Scientist: A histidine near the start of the target's chain lies on a helical surface, alongside a phenylalanine and several acidic residues. That is our site, on an acyl carrier protein from Chitinimonas, and the binder is a nanobody.

The target sequence is: MPSLHDFSGKLLGFISRSFLDGDKQLTVETPLMELNILDSVSVFDIVDFISTEYRIRIPLEEIHPANFHSVVRLEELIFRLADGESGK

The starting nanobody is: QVKLQESGGGLVQPGESLTLSCAVSVRLGSRVIYGWYRQAPGKQREMVASITSGGTADYLDSVKGRFTVSRDNTKNTVKLQMNSLKPEDTAIYYCNALHLPDGVRYDYWGQGTQVTVSS

Computed backbone of the complex, before any changes:
Amino acid sequence: MPSLHDFSGKLLGFISRSFLDGDKQLTVETPLMELNILDSVSVFDIVDFISTEYRIRIPLEEIHPANFHSVVRLEELIFRLADGESGK
Amino acid sequence: QVKLQESGGGLVQPGESLTLSCAVSVRLGSRVIYGWYRQAPGKQREMVASITSGGTADYLDSVKGRFTVSRDNTKNTVKLQMNSLKPEDTAIYYCNALHLPDGVRYDYWGQGTQVTVSS
């Protein structure tokens, strides 16, 4: 399992390769949903990536636009899920 | 502004132990991962150990069983216990804190402390 420190970089790479043909104009703050980089279908590709790479299952109630707004929001979610017993 | 200050480095013989300590100037609470990284001359910086705010630790394979990362929330410090040191552990060791409060990413680094294991 890769380090959680590297999560944002790994996810940016995945999004760039999967949805933007390798275009690397993304930042951790890019508004992915507002710019139509992600839609309701591609969100589940990200869920699968996270499950496969980090073995973190995202509960269905967490799969909504606010959490998928940007890579940094997803990183925040993943940190919270990884800390589940002590998180907010 | 968060400041990380490493201490505890030095020159030791193979098989000896060192304890590195990282003082964190501000209590970060949750949503933070602390890490120890090292960089030897001519090599890329590599993660040695990490610990989440919830206490979950992870280690570089070559140091498992020899190194232990821990947190003291009372003293706001992160420690790396290094046992059975080898010449290949010689490097500058950096403390890191990755903090994600409210959708903003803050990646803090210390200046580093030298660990030298004689060959």

Colleague: Every structure and binding effect here is computed, and none is measured. Numbering runs sequentially along each chain, with no antibody scheme. Each design is made from the best so far, the incumbent, and compared with it.

Scientist: Take I33→F in the nanobody's CDR1 with R105→H in CDR3. I33 rests against the target's L4 and F79. R105 hydrogen-bonds to the target's S8 and H5 backbone, lies along V28 and forms a salt bridge with E75. Is this variant predicted to lose affinity?

Colleague: Yes, predicted affinity is lost, and the complex has no dependable arrangement from which to read contacts. Phenylalanine is bulkier than isoleucine, and histidine lacks arginine's reach, but this pair cannot tell us which matters.

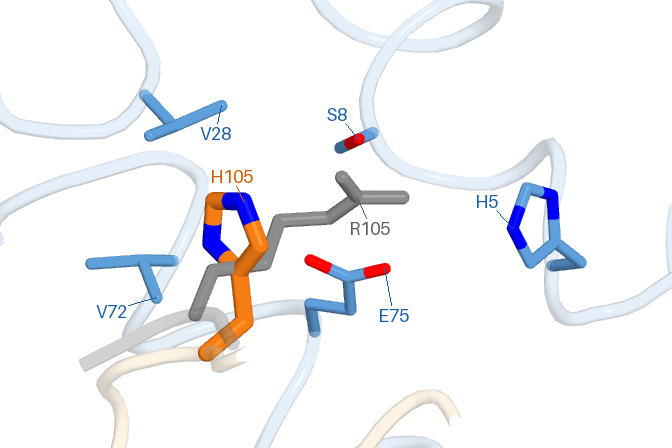
R105→H laid onto the earlier pose near target H5, S8, V28, V72 and E75, with the old side chain gray, the new one orange and target residues blue. Each close-up shows one of several predicted models, with close polar atoms joined by dashes; a bond that most other predictions lack is treated as absent in the text.

Scientist: G103 in CDR3 hydrogen-bonds through its backbone to the target's E76. Does G103→A improve predicted binding?

Colleague: No, it's roughly neutral. Alanine keeps that bond and meets the target's V72 and R73, while the binder's D102 loses its salt bridge to R73 and R105 eases away from S8. The gains and losses may cancel. Glycine stays.

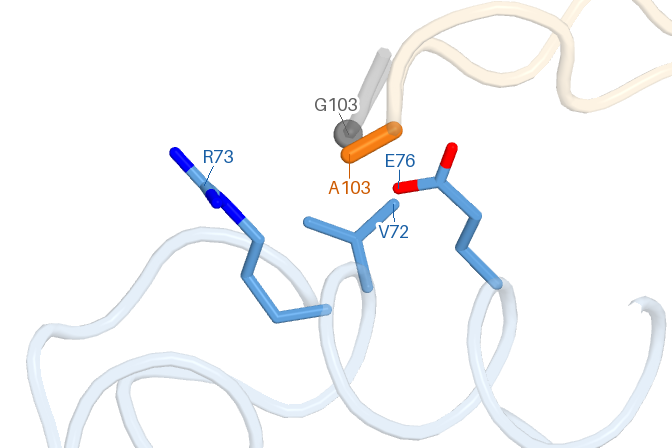
G103→A with target V72, R73 and E76.

Scientist: Its neighbour V104 only grazes the target's V72. Is the V104→Y variant expected to bind worse than the incumbent?

Colleague: No, they're comparable in the prediction. Tyrosine merely brushes V72 and E76, although the binder's T56 gains a hydrogen bond to the target's A82 backbone. The ring probably finds little to bury itself against, and valine stays.

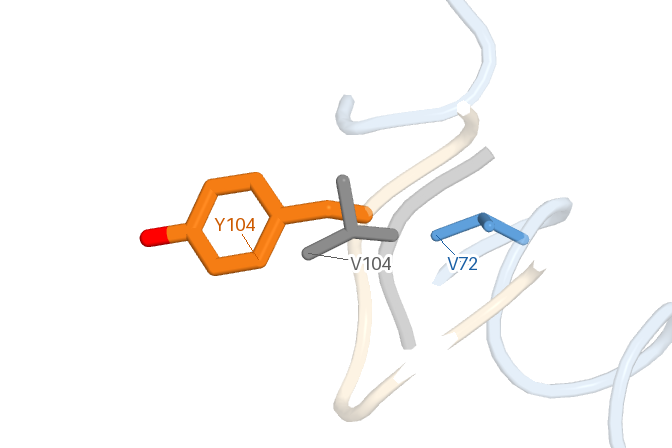
V104→Y with target V72.

Scientist: Now R105→H alone, replacing the arginine that reaches the target's H5, S8, V28 and E75. Predicted gain, loss or no change?

Colleague: Loss, with no reliable placement on the target. So this change is harmful even without I33→F. Arginine offers a long stem for packing and a charged tip that donates hydrogen bonds. Histidine, shorter and mostly uncharged, probably cannot do both jobs.

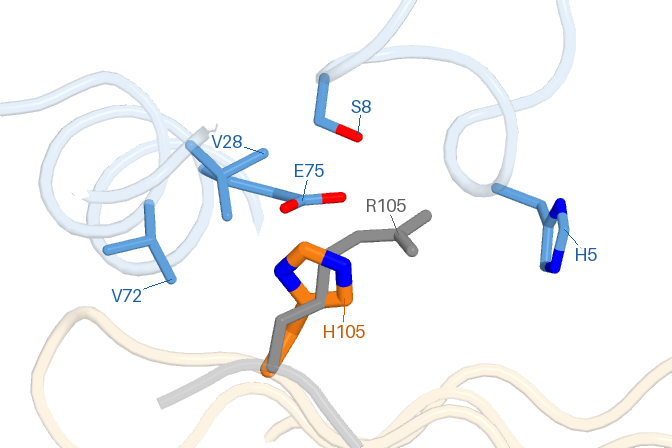
R105→H laid onto the earlier pose, with target H5, S8, V28, V72 and E75.

Scientist: D107, further along CDR3, hydrogen-bonds to the target's H5. Does D107→G do anything to predicted binding at all?

Colleague: Yes, it weakens it, and the docking becomes uncertain. A carboxylate is a good partner for a histidine ring's NH. Glycine removes that partner and may also loosen the base of the loop.

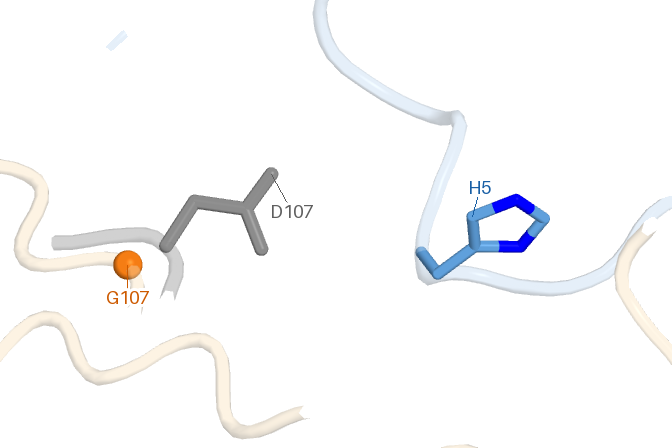
D107→G with target H5.

Scientist: Back to the binder's I33, against the target's L4 and F79. Does the I33→N variant lose predicted affinity?

Colleague: Yes, affinity is predicted to fall, and no clear binding geometry emerges. Asparagine is similar in size but polar. Leucine and phenylalanine side chains offer its amide no hydrogen-bond partners, so burying it there is probably costly.

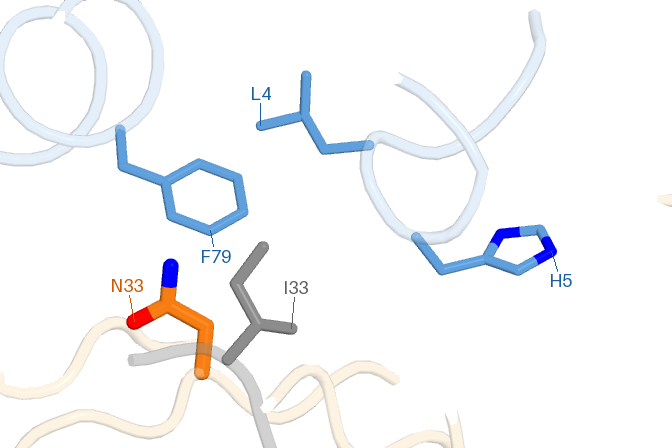
I33→N with target L4, H5 and F79.

Scientist: Consider I33→V with D102→M. Valine trims the side chain facing L4 and F79. D102, in CDR3, has the salt bridge to the target's R73 and a backbone hydrogen bond to E76, whose negative charge is close to its own. Does the pair improve predicted binding?

Colleague: No, it makes it worse, and the complex cannot be placed with confidence. Valine may leave a gap, or the loop may miss its aspartate. Neither is isolated here.

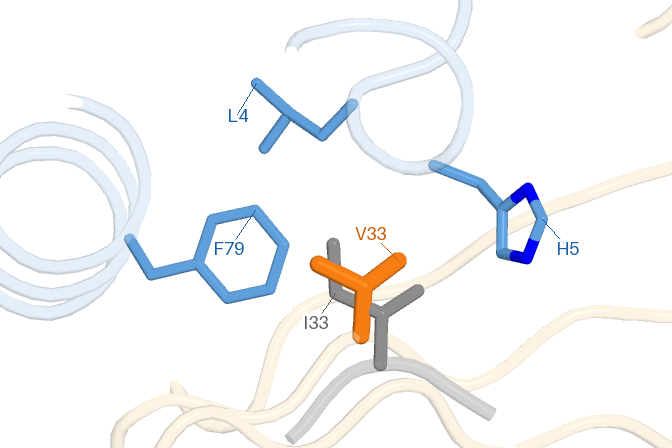
I33→V with target L4, H5 and F79.

Scientist: G54 in CDR2 makes a backbone hydrogen bond to the target's D83. Is the G54→K variant worse than the incumbent in the prediction?

Colleague: No, they come out comparable. Lysine leans against D83 in place of that bond, but forms no salt bridge. A positive charge near an acid apparently isn't enough in itself, and glycine remains.

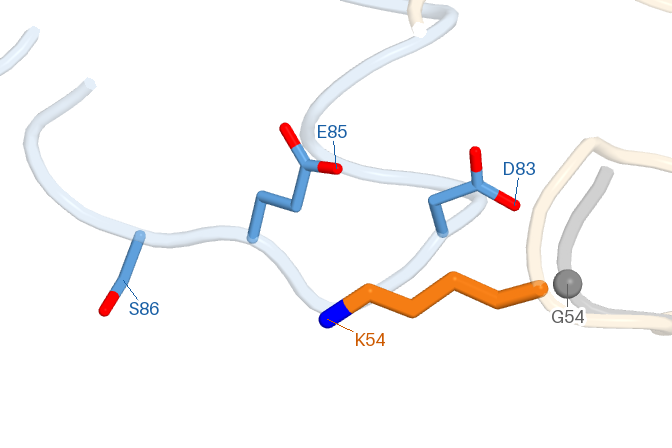
G54→K with target D83, E85 and S86.

Scientist: Take the binder's D102 on its own, beside the target's R73 and E76. Predicted gain, loss or no change from D102→Y?

Colleague: Loss, without a trustworthy structure of the complex. Tyrosine removes the like-charge pairing with E76, but also the charge that attracts R73, and a large ring may not suit this part of the loop. I can't separate those effects.

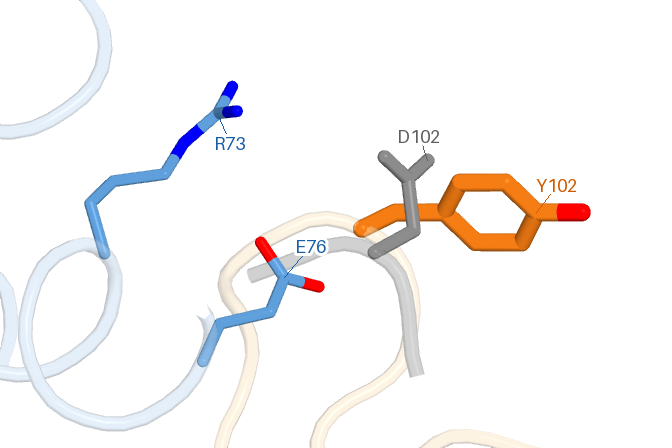
D102→Y with target R73 and E76.

Scientist: L100 in CDR3 sits against the target's E75 and F79. Does L100→V do anything to predicted binding?

Colleague: Yes, it strengthens it, and this design becomes the incumbent. Valine keeps both contacts and adds E76. The binder's R31 gains a backbone hydrogen bond to the target's D83, while the D102 salt bridge to R73 and the packing of R105 against S8 disappear. My inference is that a shorter side chain lets the loop settle closer to the helix.

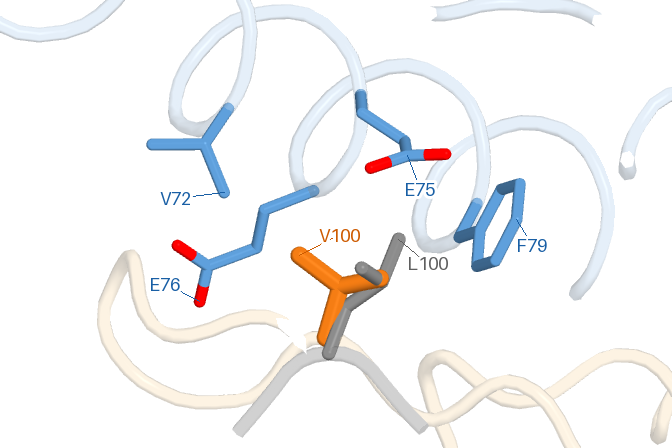
L100→V with target V72, E75, E76 and F79.

Scientist: V100 now touches the target's E75, E76 and F79. Is the V100→F variant expected to lose affinity?

Colleague: Yes, the predicted loss is large, and no convincing complex forms. Valine does better than leucine, and phenylalanine much worse than valine, which suggests a tight space. An aromatic neighbour like F79 is no help if the new ring cannot fit.

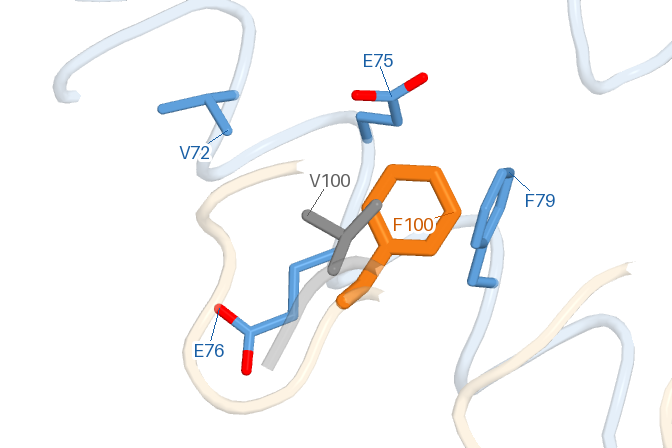
V100→F laid onto the earlier pose, with target V72, E75, E76 and F79.

Scientist: In this incumbent, the binder's D102 makes backbone hydrogen bonds to R73 and E76, and its charge is still near E76. Does D102→G improve predicted binding?

Colleague: No, it makes it worse. Both backbone bonds survive and the like charge is gone, so the contacts don't explain it. Perhaps aspartate helps shape the loop, which would also fit the tyrosine result.

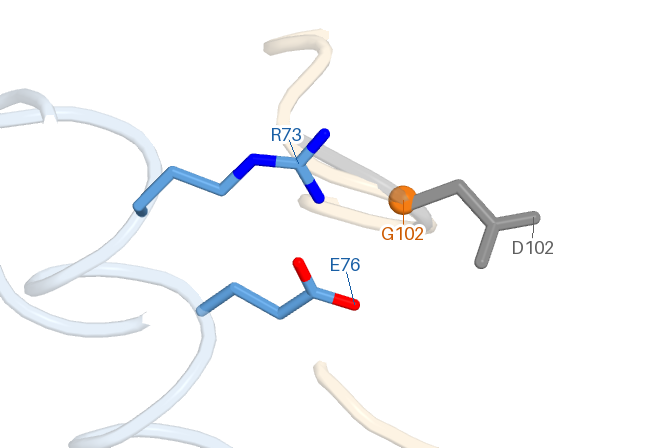
D102→G with target R73 and E76.

Scientist: N96, at the start of CDR3, hydrogen-bonds to the target's H5 in the incumbent. Is the N96→G variant predicted to bind worse?

Colleague: Yes, the prediction is worse. Glycine makes no lasting contact with the target, and R105 stops packing against E75. The binder's S50 picks up a hydrogen bond to the target's S3, but that apparently doesn't compensate. As with D107, removing a polar partner of H5 seems costly.

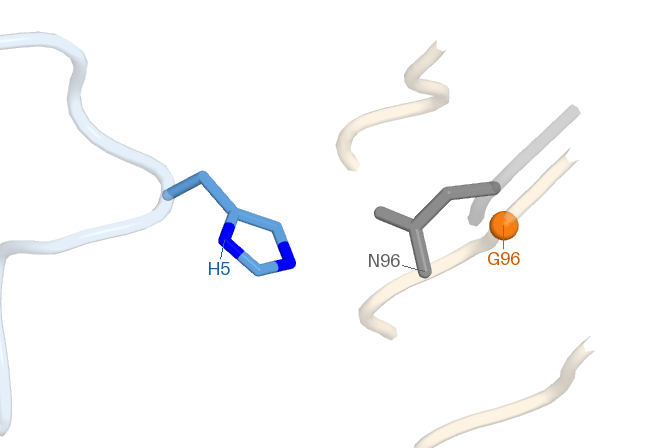
N96→G with target H5.

Scientist: L98 in CDR3 touches both H5 and F79 on the target. Predicted gain, loss or no change from L98→I?

Colleague: Loss, and a large one. Isoleucine still touches both rings, but the surroundings shift. N96 loses its hydrogen bond to H5 and R31 its packing against E76, while the binder's M47 and D58 meet the target's H5 and S3 respectively. Isoleucine branches closer to the backbone, which may nudge the nanobody out of position despite the identical mass.

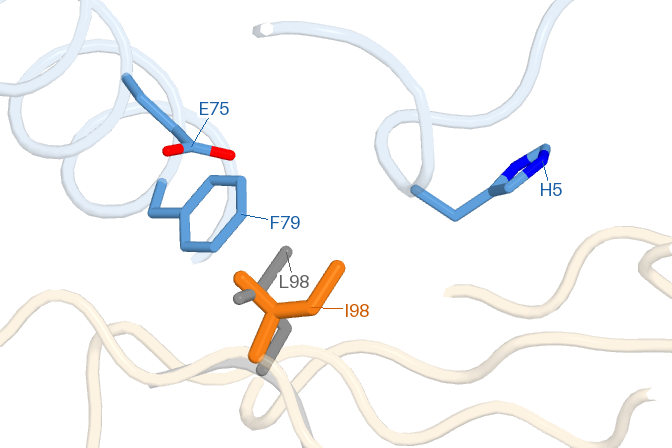
L98→I with target H5, E75 and F79.

Scientist: R31 in CDR1 now lies against the target's E76 and the like-charged R80. It forms salt bridges with E76 and E85, and its backbone bonds to D83. Does R31→K do anything to predicted binding?

Colleague: Not really, it's neutral. Lysine keeps the packing and the E76 salt bridge. It gives up the links to E85 and D83, but also escapes the charge conflict with R80, perhaps an even trade. The incumbent stands.

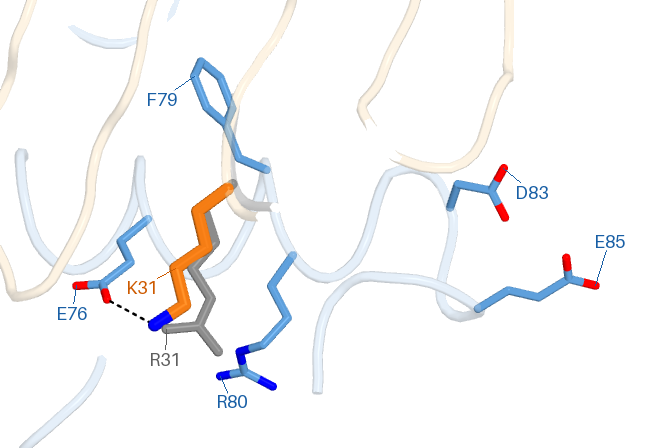
R31→K with target E76, F79, R80, D83 and E85.

Scientist: Now combine R31→K, at that same spot by E76 and R80, with P101→T in CDR3, where proline only skims the target's E76. Does this variant lose predicted affinity?

Colleague: No, it is predicted to gain affinity, and both changes carry forward. K31 keeps its E76 salt bridge, lies against E76, F79 and R80, and retains the backbone bond to D83. T101 still only skims E76. Since lysine alone is neutral, threonine seems to make the difference, at least alongside K31. Its contacts don't show why, though replacing proline may let the loop adjust.

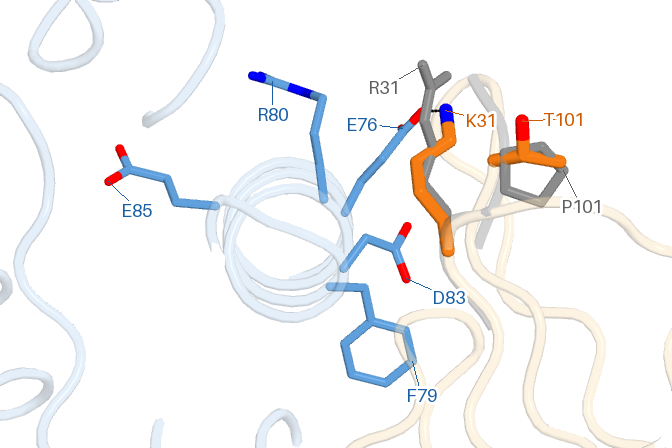
The R31→K and P101→T design, with target E76, F79, R80, D83 and E85.

Scientist: The binder's I33 still meets the target's L4 and F79. Does I33→L improve predicted binding?

Colleague: Yes, and this is the new incumbent. Leucine keeps those contacts and also reaches H5. It stays hydrophobic, unlike asparagine, and its more distant branch probably fits the surface better. Position 98 prefers leucine to isoleucine too.

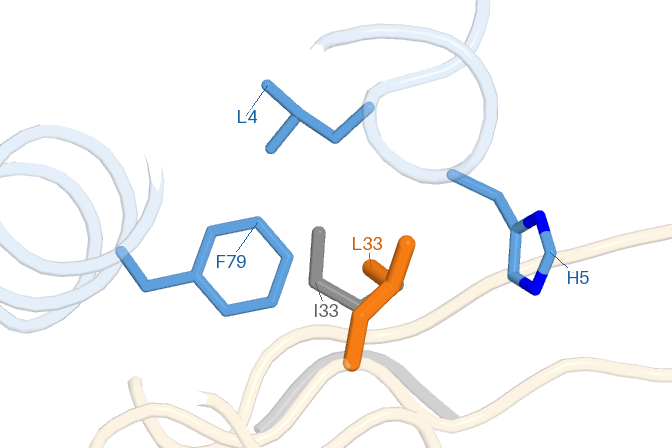
I33→L with target L4, H5 and F79.

Scientist: Take T52→F in CDR2 with D102→G. T52 now has only glancing contact with the target's L4 and A82, while D102 bonds through its backbone to the like-charged E76. Is this variant expected to be worse than the incumbent?

Colleague: Yes, it's predicted to be worse. F52 nestles against L4, F79, A82 and D83, and G102 keeps the backbone bond. But K31 loses its salt bridge to E76 and its packing against E76 and F79. D102→G is unfavorable alone in the earlier design, so we can't convict the phenylalanine. Neither change is kept.

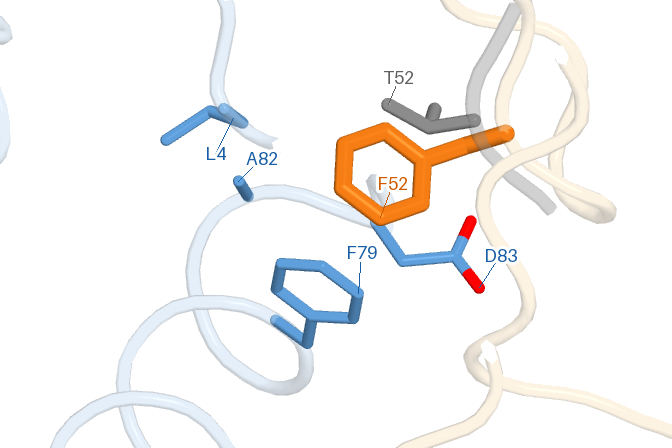
T52→F with target L4, F79, A82 and D83.

Scientist: Which design is best overall?

Colleague: The one carrying R31→K, I33→L, L100→V and P101→T. It is predicted to bind far better than the start, with a confidently modelled interface.

Its sequence is: QVKLQESGGGLVQPGESLTLSCAVSVRLGSKVLYGWYRQAPGKQREMVASITSGGTADYLDSVKGRFTVSRDNTKNTVKLQMNSLKPEDTAIYYCNALHVTDGVRYDYWGQGTQVTVSS

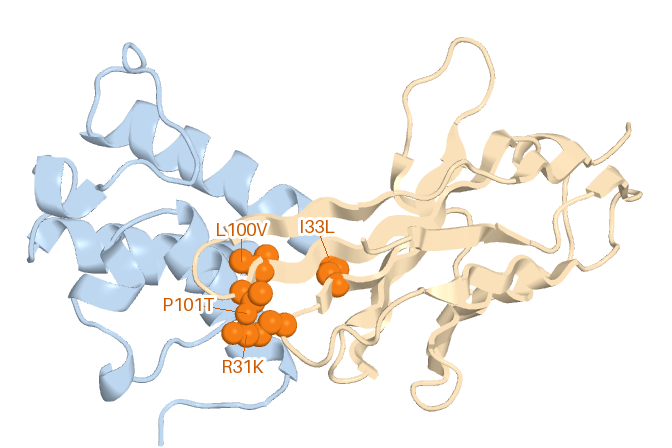
The whole final complex, with the target pale blue, the binder pale orange and side chains that differ from the start as orange spheres.

Scientist: So what does this target want from a binder?

Colleague: The predictions favor closely fitted aliphatic side chains around the target's L4, H5 and F79: leucine at binder positions 33 and 98, and the smaller valine at 100. H5 also draws on Y37 for packing and on N96 and D107 for hydrogen bonds. Position 105 favors arginine, spanning H5, S8 and E75.

Along the acidic side, the favored design pairs a positive residue at 31 with the target's E76, with threonine at 101 accompanying the lysine. The backbones of binder residues 102 and 103 hold E76, while S53 and G54 hold D83. Aspartate is preferred at 102, though the reason is unclear.

The changes tried at 54, 103 and 104 make little predicted difference. What the predictions disfavor is asparagine at 33, isoleucine at 98, a bulky ring at 100, replacing D102 with glycine or tyrosine, and taking away the polar partners of H5.